A nanobody against a Streptococcus DUF4176 domain-containing protein

Target sequence: MSETLLPMGTVVKLKDQTELIIIGRGSLVEQNQELVYFEYTSVLVPTGYQQADQLYFFNNSDIREVVFMGYKNDAEIEFESNFYQLVKKAGFKKGVTEL

Starting nanobody, numbered sequentially: DVQLQESGGGSVQAGGSLTLSCTASGLISRGNVMGWYRQAPGKERELIATILYSGKAYYKDSVQGRFIITRDNTGDNTKSTVTLQMNRLKPEDTAVYYCNTFDMGRVELTWGQGTRVTVSS

Modelled complex:
Amino acid sequence: MSETLLPMGTVVKLKDQTELIIIGRGSLVEQNQELVYFEYTSVLVPTGYQQADQLYFFNNSDIREVVFMGYKNDAEIEFESNFYQLVKKAGFKKGVTEL
Amino acid sequence: DVQLQESGGGSVQAGGSLTLSCTASGLISRGNVMGWYRQAPGKERELIATILYSGKAYYKDSVQGRFIITRDNTGDNTKSTVTLQMNRLKPEDTAVYYCNTFDMGRVELTWGQGTRVTVSS
Repeated sequence: MSETLLPMGTVVKLKDQTELIIIGRGSLVEQNQELVYFEYTSVLVPTGYQQADQLYFFNNSDIREVVFMGYKNDAEIEFESNFYQLVKKAGFKKGVTEL
Repeated sequence: DVQLQESGGGSVQAGGSLTLSCTASGLISRGNVMGWYRQAPGKERELIATILYSGKAYYKDSVQGRFIITRDNTGDNTKSTVTLQMNRLKPEDTAVYYCNTFDMGRVELTWGQGTRVTVSS
């Protein structure tokens, strides 16, 4: 089971061909009146953020292709190394994209 | 670092009510999430109620309609108090209840000491 978290600024194509740039990790989102987490918060390439309802949430399992790998500094590496342990301990369920 | 103080708990007959309180002290960001968990003997700890900084609350189905979580934040972002009102208690609600704080942006997760609740039939 992969527990690899992609860095900020990573560009991906999803299995439905949507092209997104990652701008956040670990967002809590309401889904069916339940609070769940998603690995990634993103916006469309190339238009980016226009309004809050244009944010896209997805997980590693939704990715078809990594087009561009984001920048990793020491702070990013530390965040990635703690992410899955933190969400597991907090007990939030992982959300599912409804494409 | 955030510190937690829990209070409340105890024993009650089925159908009764109890109130748990949890005060978080330290730097409390607007991304801070607080919650109540419980662990019955021989079972895994389960999340039963979550409350956002805004006061928006979420409940597990088993407690929906019986438990009410509320939150009061100080204006200087140094303290939050969360209250869990537990109504129409059942023997199945017997557990140790844990409060926590969670803040993804600060990479923080802090647990309370645990508060025993016993519901007798």

All structures here are models, and the effects on binding are computed estimates that no experiment has tested.

1. F102M+M104G weakens predicted binding. In the binder's CDR3, Phe102 lies against target Leu28, Leu86, Ala90 and Phe92, while methionine reaches only Phe92. Met104 covers target Gly26, Phe79, Phe83 and Leu86, and glycine keeps no lasting contact there. Uncovering this largely hydrophobic surface probably explains the decline, though either mutation could be responsible.

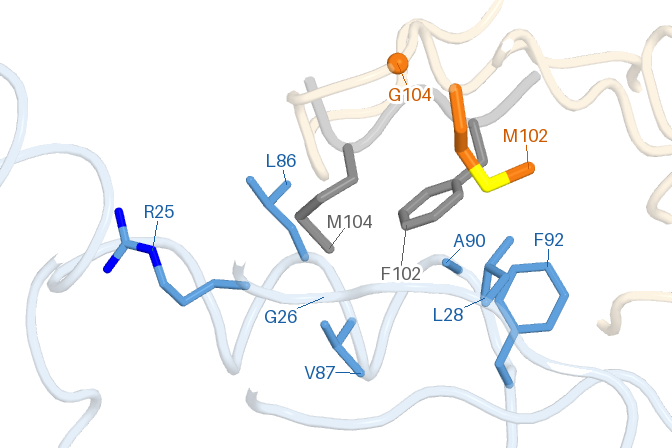
F102M+M104G near target Leu28, Leu86 and Phe92, with old side chains gray, new ones orange and target residues blue. These views use one predicted model apiece and draw its polar contacts as dashes; the discussion ignores those that don't recur across predictions.

2. K56R+F102L leaves predicted binding essentially unchanged. In CDR2, Lys56 only grazes target Glu30, whereas arginine forms a salt bridge with it. Leu102 keeps target Leu86 and Phe92 but gives up Leu28 and Ala90. Its neighbors adjust: binder Met104 trades Phe79 for Leu28, and Val107 gains Asn82 and Leu86. Gains and losses may cancel, and the starting design remains the parent sequence.

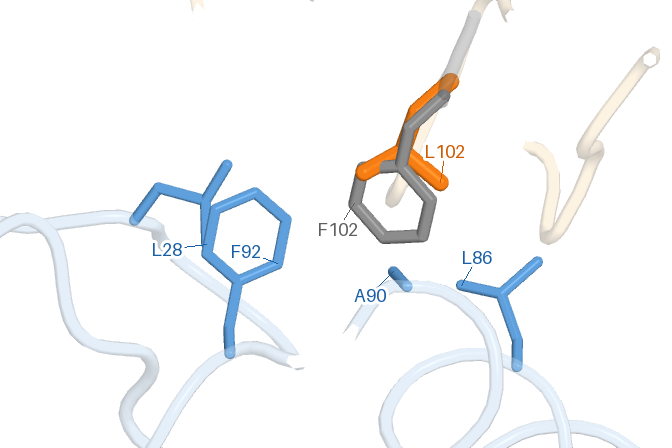
F102L beside target Leu28, Leu86, Ala90 and Phe92.

3. V107L+E108L scores about level with the parent sequence. The longer CDR3 side chain at 107 extends from target Phe79 to Glu78, Asn82 and Leu86, while Leu108 has no stable partner. Binder Lys56 gains a salt bridge to Glu30, but Tyr58 loses its hydrogen bond there and Met104 leaves Gly26, perhaps offsetting the wider coverage. Neither mutation is kept.

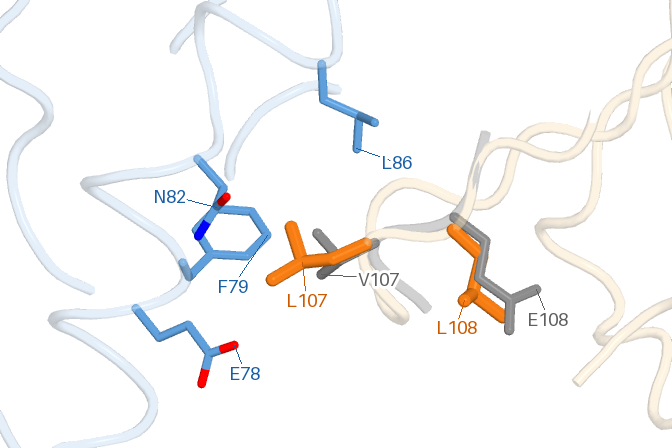
V107L+E108L with target Glu78, Phe79, Asn82 and Leu86.

4. Y58K+F102N scores far below the parent sequence. The model cannot place this variant reliably, so its contacts are unknown. In the parent sequence, CDR2 Tyr58 hydrogen-bonds to target Glu30 and rests against it and Leu35. Lysine removes that ring, while asparagine brings a polar amide to the hydrophobic site at 102. Both are plausible liabilities.

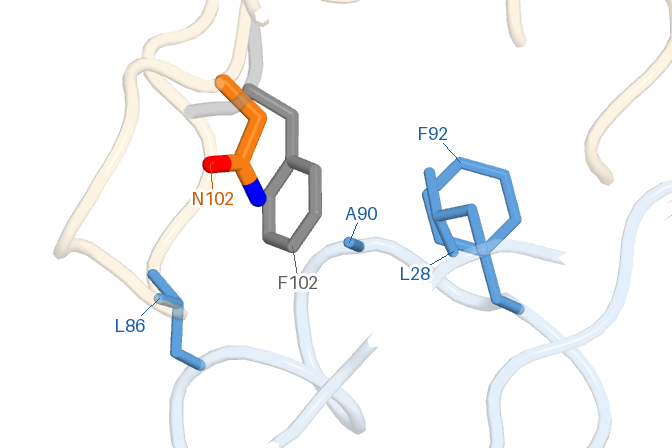
F102N, overlaid on the parent sequence's pose, near target Leu28, Leu86, Ala90 and Phe92.

5. L52N+F102L sharply reduces predicted binding, again leaving the binder's position uncertain. Since Leu102 is tolerated in variant 2, suspicion falls on Asn52. However, CDR2 Leu52 only brushes target Leu35, so direct contacts do not explain a loss this large.

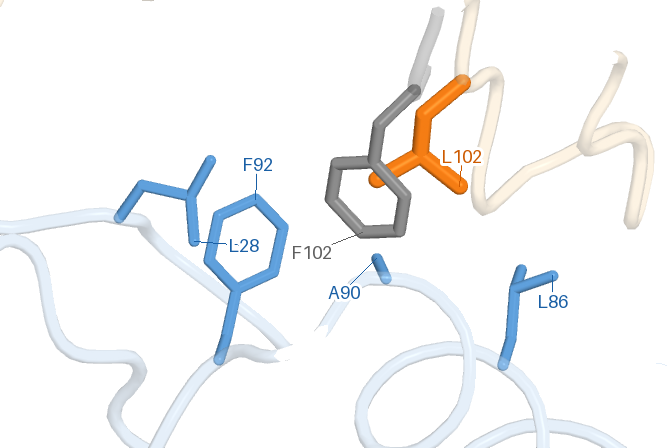
F102L among target Leu28, Leu86, Ala90 and Phe92.

6. E108M+L109Q makes no appreciable difference in silico and is not retained. Met108, like the glutamate it replaces, merely skims target Leu86. Gln109 preserves leucine's contacts with helical Leu86, Lys89 and Ala90 on the target and adds a hydrogen bond to the Leu86 backbone. That bond may only repay the cost of removing water from the amide.

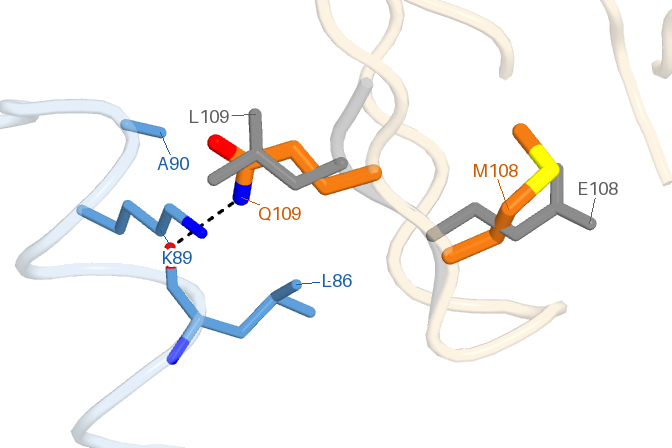
E108M+L109Q alongside target Leu86, Lys89 and Ala90.

7. Y58F+F102L improves the modelled interface and becomes the parent sequence. Without its hydroxyl, the ring at 58 loses the hydrogen bond to target Glu30 but touches Gln33 and Glu34 as well as Glu30 and Leu35. Binder Lys56 now forms a salt bridge with Glu30. Leu102 holds target Leu86 and Phe92, Met104 shifts from Phe79 to Leu28, and Val107 gains Asn82. Variant 2 hints that Leu102 is insufficient alone, but neither mutation is isolated.

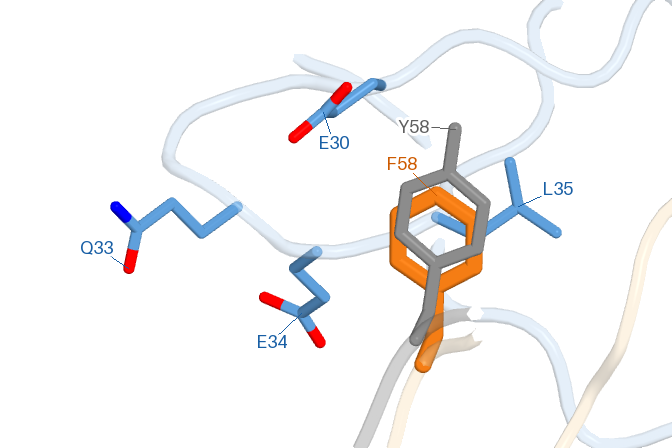
Y58F with target Glu30, Gln33, Glu34 and Leu35.

8. F58M+L102F underperforms the new parent sequence by a wide margin. Met58 keeps target Glu30 and Leu35 but misses Gln33 and Glu34. Phe102 regains Leu28 and Ala90, and binder Met104 returns from Leu28 to Phe79. Although Leu109 gains Ala90, Thr50 loses Phe92 and Val107 loses Asn82. Flexible methionine may be a poor substitute for a flat ring, and the bulkier Phe102 may displace its neighbors.

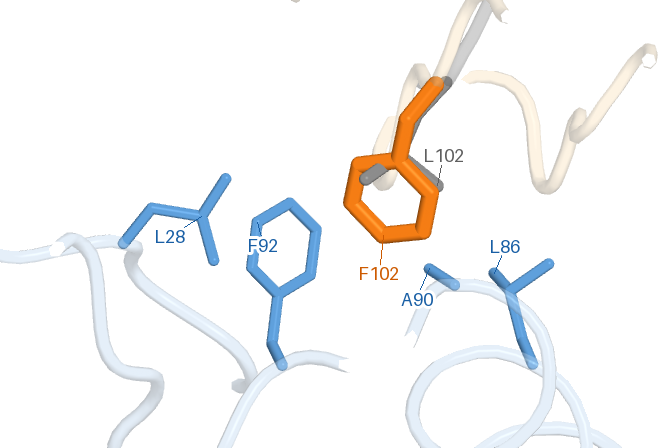
L102F beside target Leu28, Leu86, Ala90 and Phe92.

9. With T50L+E108L, the modelled interface deteriorates severely. Leucine at CDR2 position 50 meets the same target residues as threonine, Leu35 and Phe92, and Leu108 makes no persistent contact. Meanwhile, binder Phe58 loses Gln33 and Glu34, and Met104 loses Leu28. Because E108L is tolerated in variant 3, crowding by the larger Leu50 is the likelier cause.

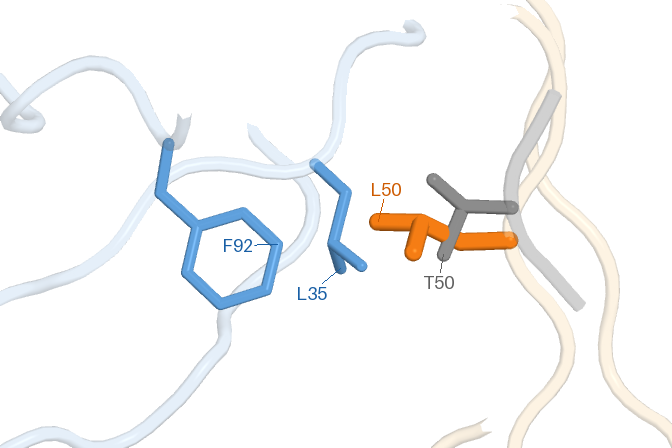
T50L next to target Leu35 and Phe92.

10. F58A+L109R is predicted to weaken binding greatly, and no dependable complex emerges. Alanine cannot span the target surface from Glu30 to Leu35 as Phe58 does. Arginine also introduces a positive charge where binder Leu109 lies against target Lys89, so repulsion may add to the loss.

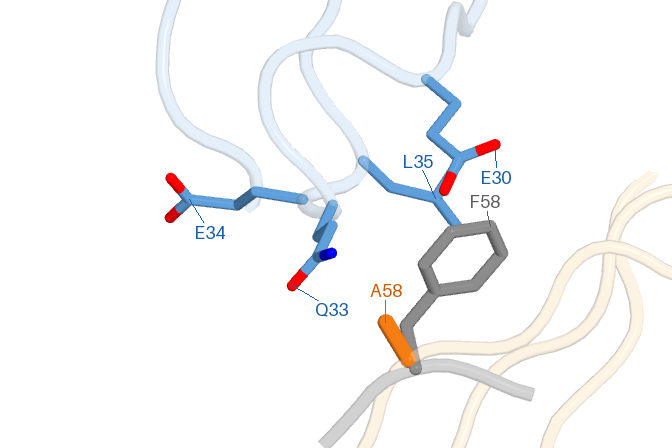
F58A near target Glu30, Gln33, Glu34 and Leu35.

11. F58M+L109R also scores far below the parent sequence, with no reliable binding geometry. A longer hydrophobic side chain at binder position 58 therefore does not rescue the Arg109 variant. Met58 still gives a defined complex in variant 8, which suggests, without proving, that Arg109 does harm of its own.

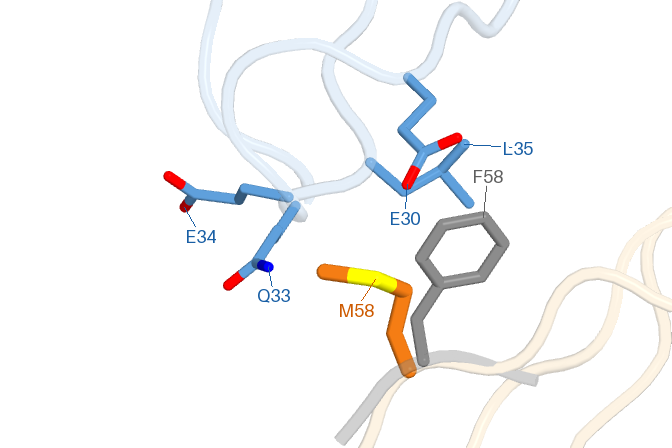
F58M near target Glu30, Gln33, Glu34 and Leu35.

12. Predicted binding drops steeply with F58W+M104G, and the model finds no convincing placement. Glycine removes the side chain that covers target Gly26, Leu28 and Leu86, repeating a mutation from the weaker variant 1. Tryptophan may be too large for the Phe58 site, but this pairing cannot establish that.

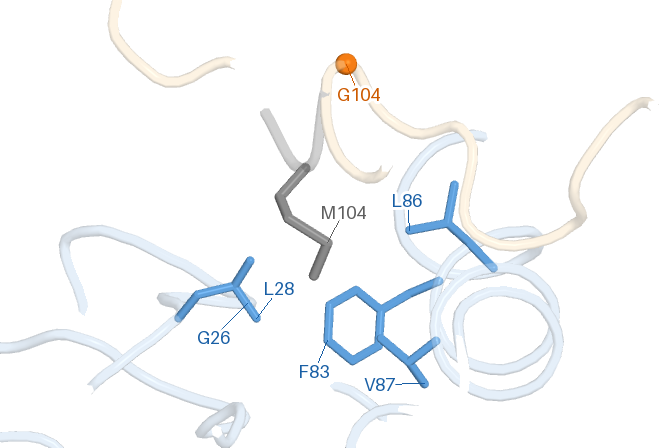
M104G, overlaid on the parent sequence's pose, near target Gly26, Leu28 and Leu86.

13. L102F+G105H substantially underperforms in silico. Phe102 again adds target Leu28 and Ala90, while binder Met104 loses Leu28 and Leu86 and moves to Phe79. Leu109 gains Ala90, and Phe58 loses Gln33. In CDR3, Gly105 lightly touches target Phe79, but histidine finds no regular partner. As in variant 8, Phe102 appears to compete with Met104 for Leu28, though losing glycine's flexibility could also matter.

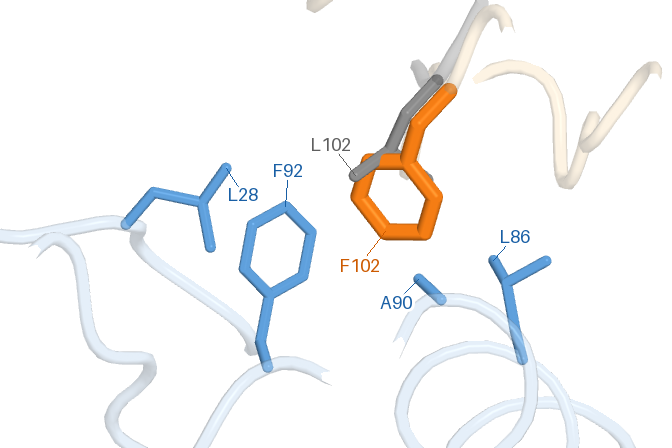
L102F with target Leu28, Leu86, Ala90 and Phe92.

14. F58T+E108T strongly reduces predicted binding and leaves the complex poorly defined. Binder Glu108 has only a glancing contact with target Leu86, and its replacement is tolerated in variants 3 and 6. The likelier problem is Thr58, too short to cover the surface beneath the phenyl ring.

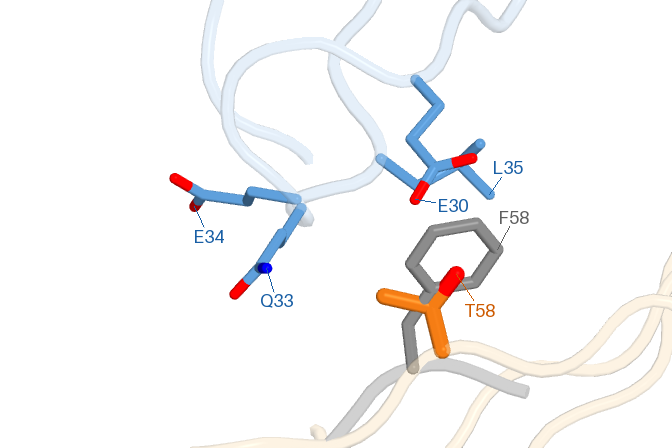
F58T beside target Glu30, Gln33, Glu34 and Leu35.

15. The modelled interface deteriorates markedly with V107N+L109W. Val107 contacts Phe79, Asn82 and Leu86 along the target helix, whereas polar asparagine retains only Phe79. Trp109 adds target Leu86 to the existing Lys89 contact. Reduced hydrophobic coverage at 107 is a reasonable explanation, although the bulky tryptophan may share the blame.

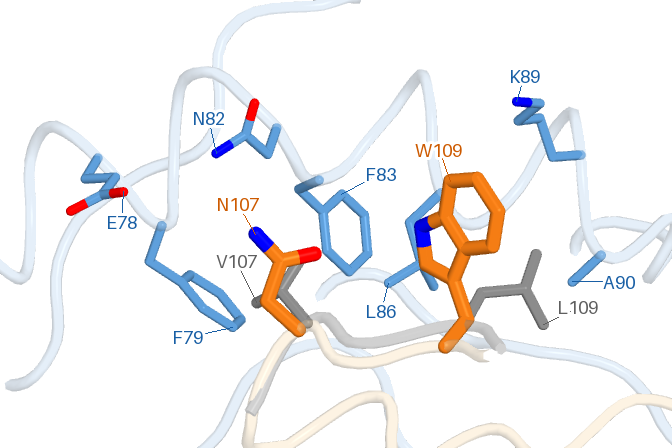
V107N+L109W along target Phe79, Asn82, Leu86 and Lys89.

16. K56R+V107L outperforms the parent sequence in silico, and both mutations are carried forward. Arg56 maintains the salt bridge to target Glu30, with a guanidinium group well suited to a carboxylate. Leu107 keeps target Phe79, Asn82 and Leu86 and also reaches Phe83, plausibly filling the helical surface better. Both mutations appear in earlier neutral variants, so their value may depend on context.

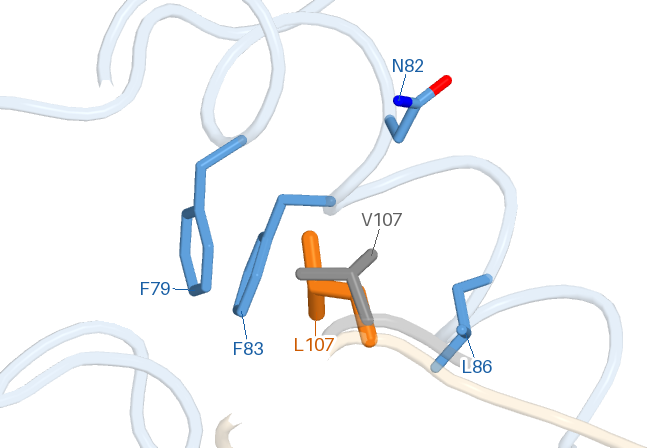
V107L against target Phe79, Asn82, Phe83 and Leu86.

17. F58Y+G105S scores below the updated parent sequence. Tyr58 restores the hydrogen bond to target Glu30 and keeps the ring's other contacts, while Ser105, like glycine, only grazes target Phe79. The contacts do not explain the decline. Partly burying the hydroxyl could carry a cost, or serine could restrict the CDR3 backbone.

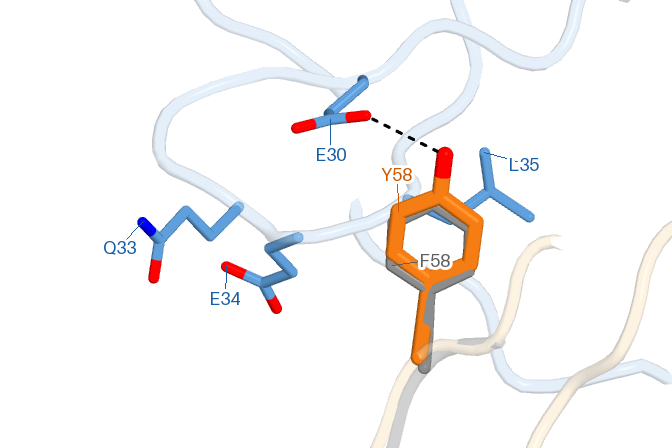
F58Y with target Glu30, Gln33, Glu34 and Leu35.

18. F58V+G105L is predicted to weaken binding considerably. Val58 retains target Glu30, Glu34 and Leu35 but falls short of Gln33, and Leu105 gains nothing beyond a faint contact with Phe79. Binder Thr50 loses Phe92 and Met104 loses Leu28, suggesting that the smaller residue at 58, the larger one at 105, or both disturb the overall fit.

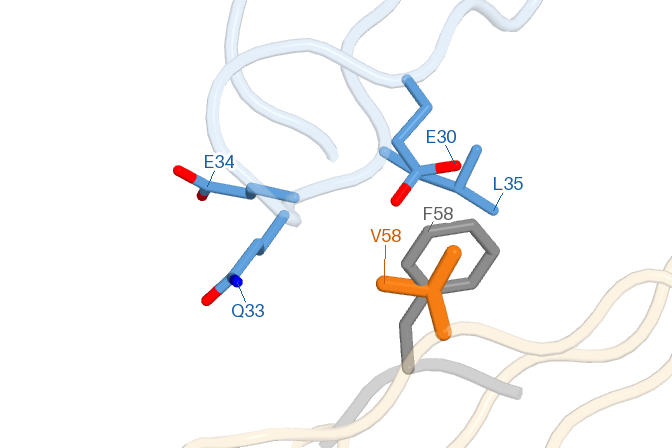
F58V near target Glu30, Gln33, Glu34 and Leu35.

19. N32Y+M104L improves predicted binding, and both mutations are kept. CDR1 position 32 has no sustained target contact before or after. Leu104 holds target Gly26 and Leu28 but releases Leu86, as do Leu102 and Leu107. In exchange, binder Val33 reaches Leu28, and Gly105 forms a backbone-to-backbone hydrogen bond with Gly26. The loop seems to settle against the target strand, through leucine's shape, an indirect effect of Tyr32, or both.

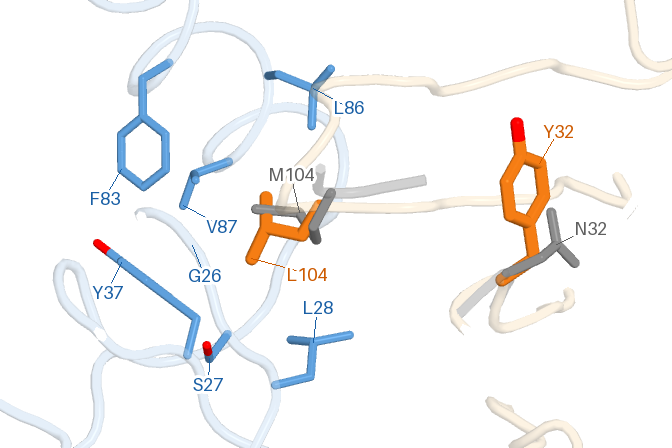
N32Y+M104L near target Gly26, Ser27, Leu28 and Leu86.

Variant 19 is the best design overall. It carries N32Y+K56R+Y58F+F102L+M104L+V107L, scores far above the starting nanobody and has a confidently modelled interface.

Final sequence: DVQLQESGGGSVQAGGSLTLSCTASGLISRGYVMGWYRQAPGKERELIATILYSGRAFYKDSVQGRFIITRDNTGDNTKSTVTLQMNRLKPEDTAVYYCNTLDLGRLELTWGQGTRVTVSS

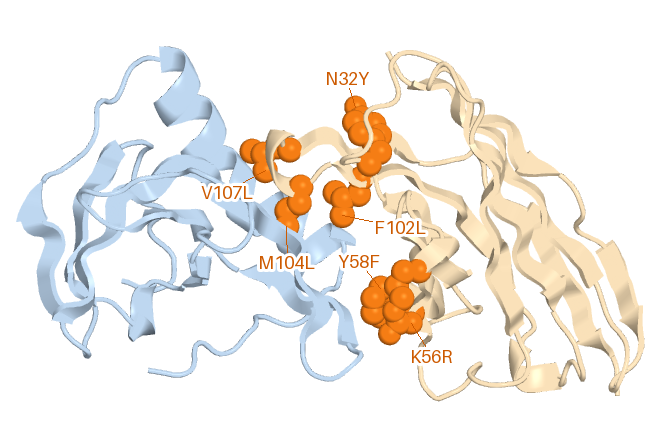
The final complex, with the target pale blue, the binder pale orange and side chains that differ from the start shown as orange spheres.

Against this target, the predictions favor a CDR3 that covers the hydrophobic strand and helix surfaces with medium-sized aliphatic side chains. Binder Leu102 meets target Phe92, Leu104 meets Gly26 and Leu28, Leu107 meets Phe79, Asn82 and Phe83, and Leu109 meets Leu86. Glycine is favored at binder position 105, where the backbone bonds to target Gly26.

In CDR2, the models prefer a positive residue at 56 to pair with target Glu30, and phenylalanine at 58 to span Glu30, Gln33, Glu34 and Leu35. They also favor compact Thr50 beside target Leu35 and Phe92, and hydrophobic Leu52 beside Leu35. CDR1 Val33 adds cover on target Leu28. In the framework, Tyr37 hydrogen-bonds to the backbone of target Ala90 and Leu47 rests against Phe92. These last three binder positions are never varied, and position 108 shows little sign of contributing.

The predictions argue against nonaromatic residues at binder position 58, asparagine at 52, 102 or 107, glycine at 104, arginine or tryptophan at 109, and extra bulk at 50, 102 or 105. Every variant carries two mutations, so these preferences are inferences from pairs. An added hydrogen bond or a larger side chain does not reliably improve predicted binding, and each mutation is best judged together with the contacts its neighbors gain or lose.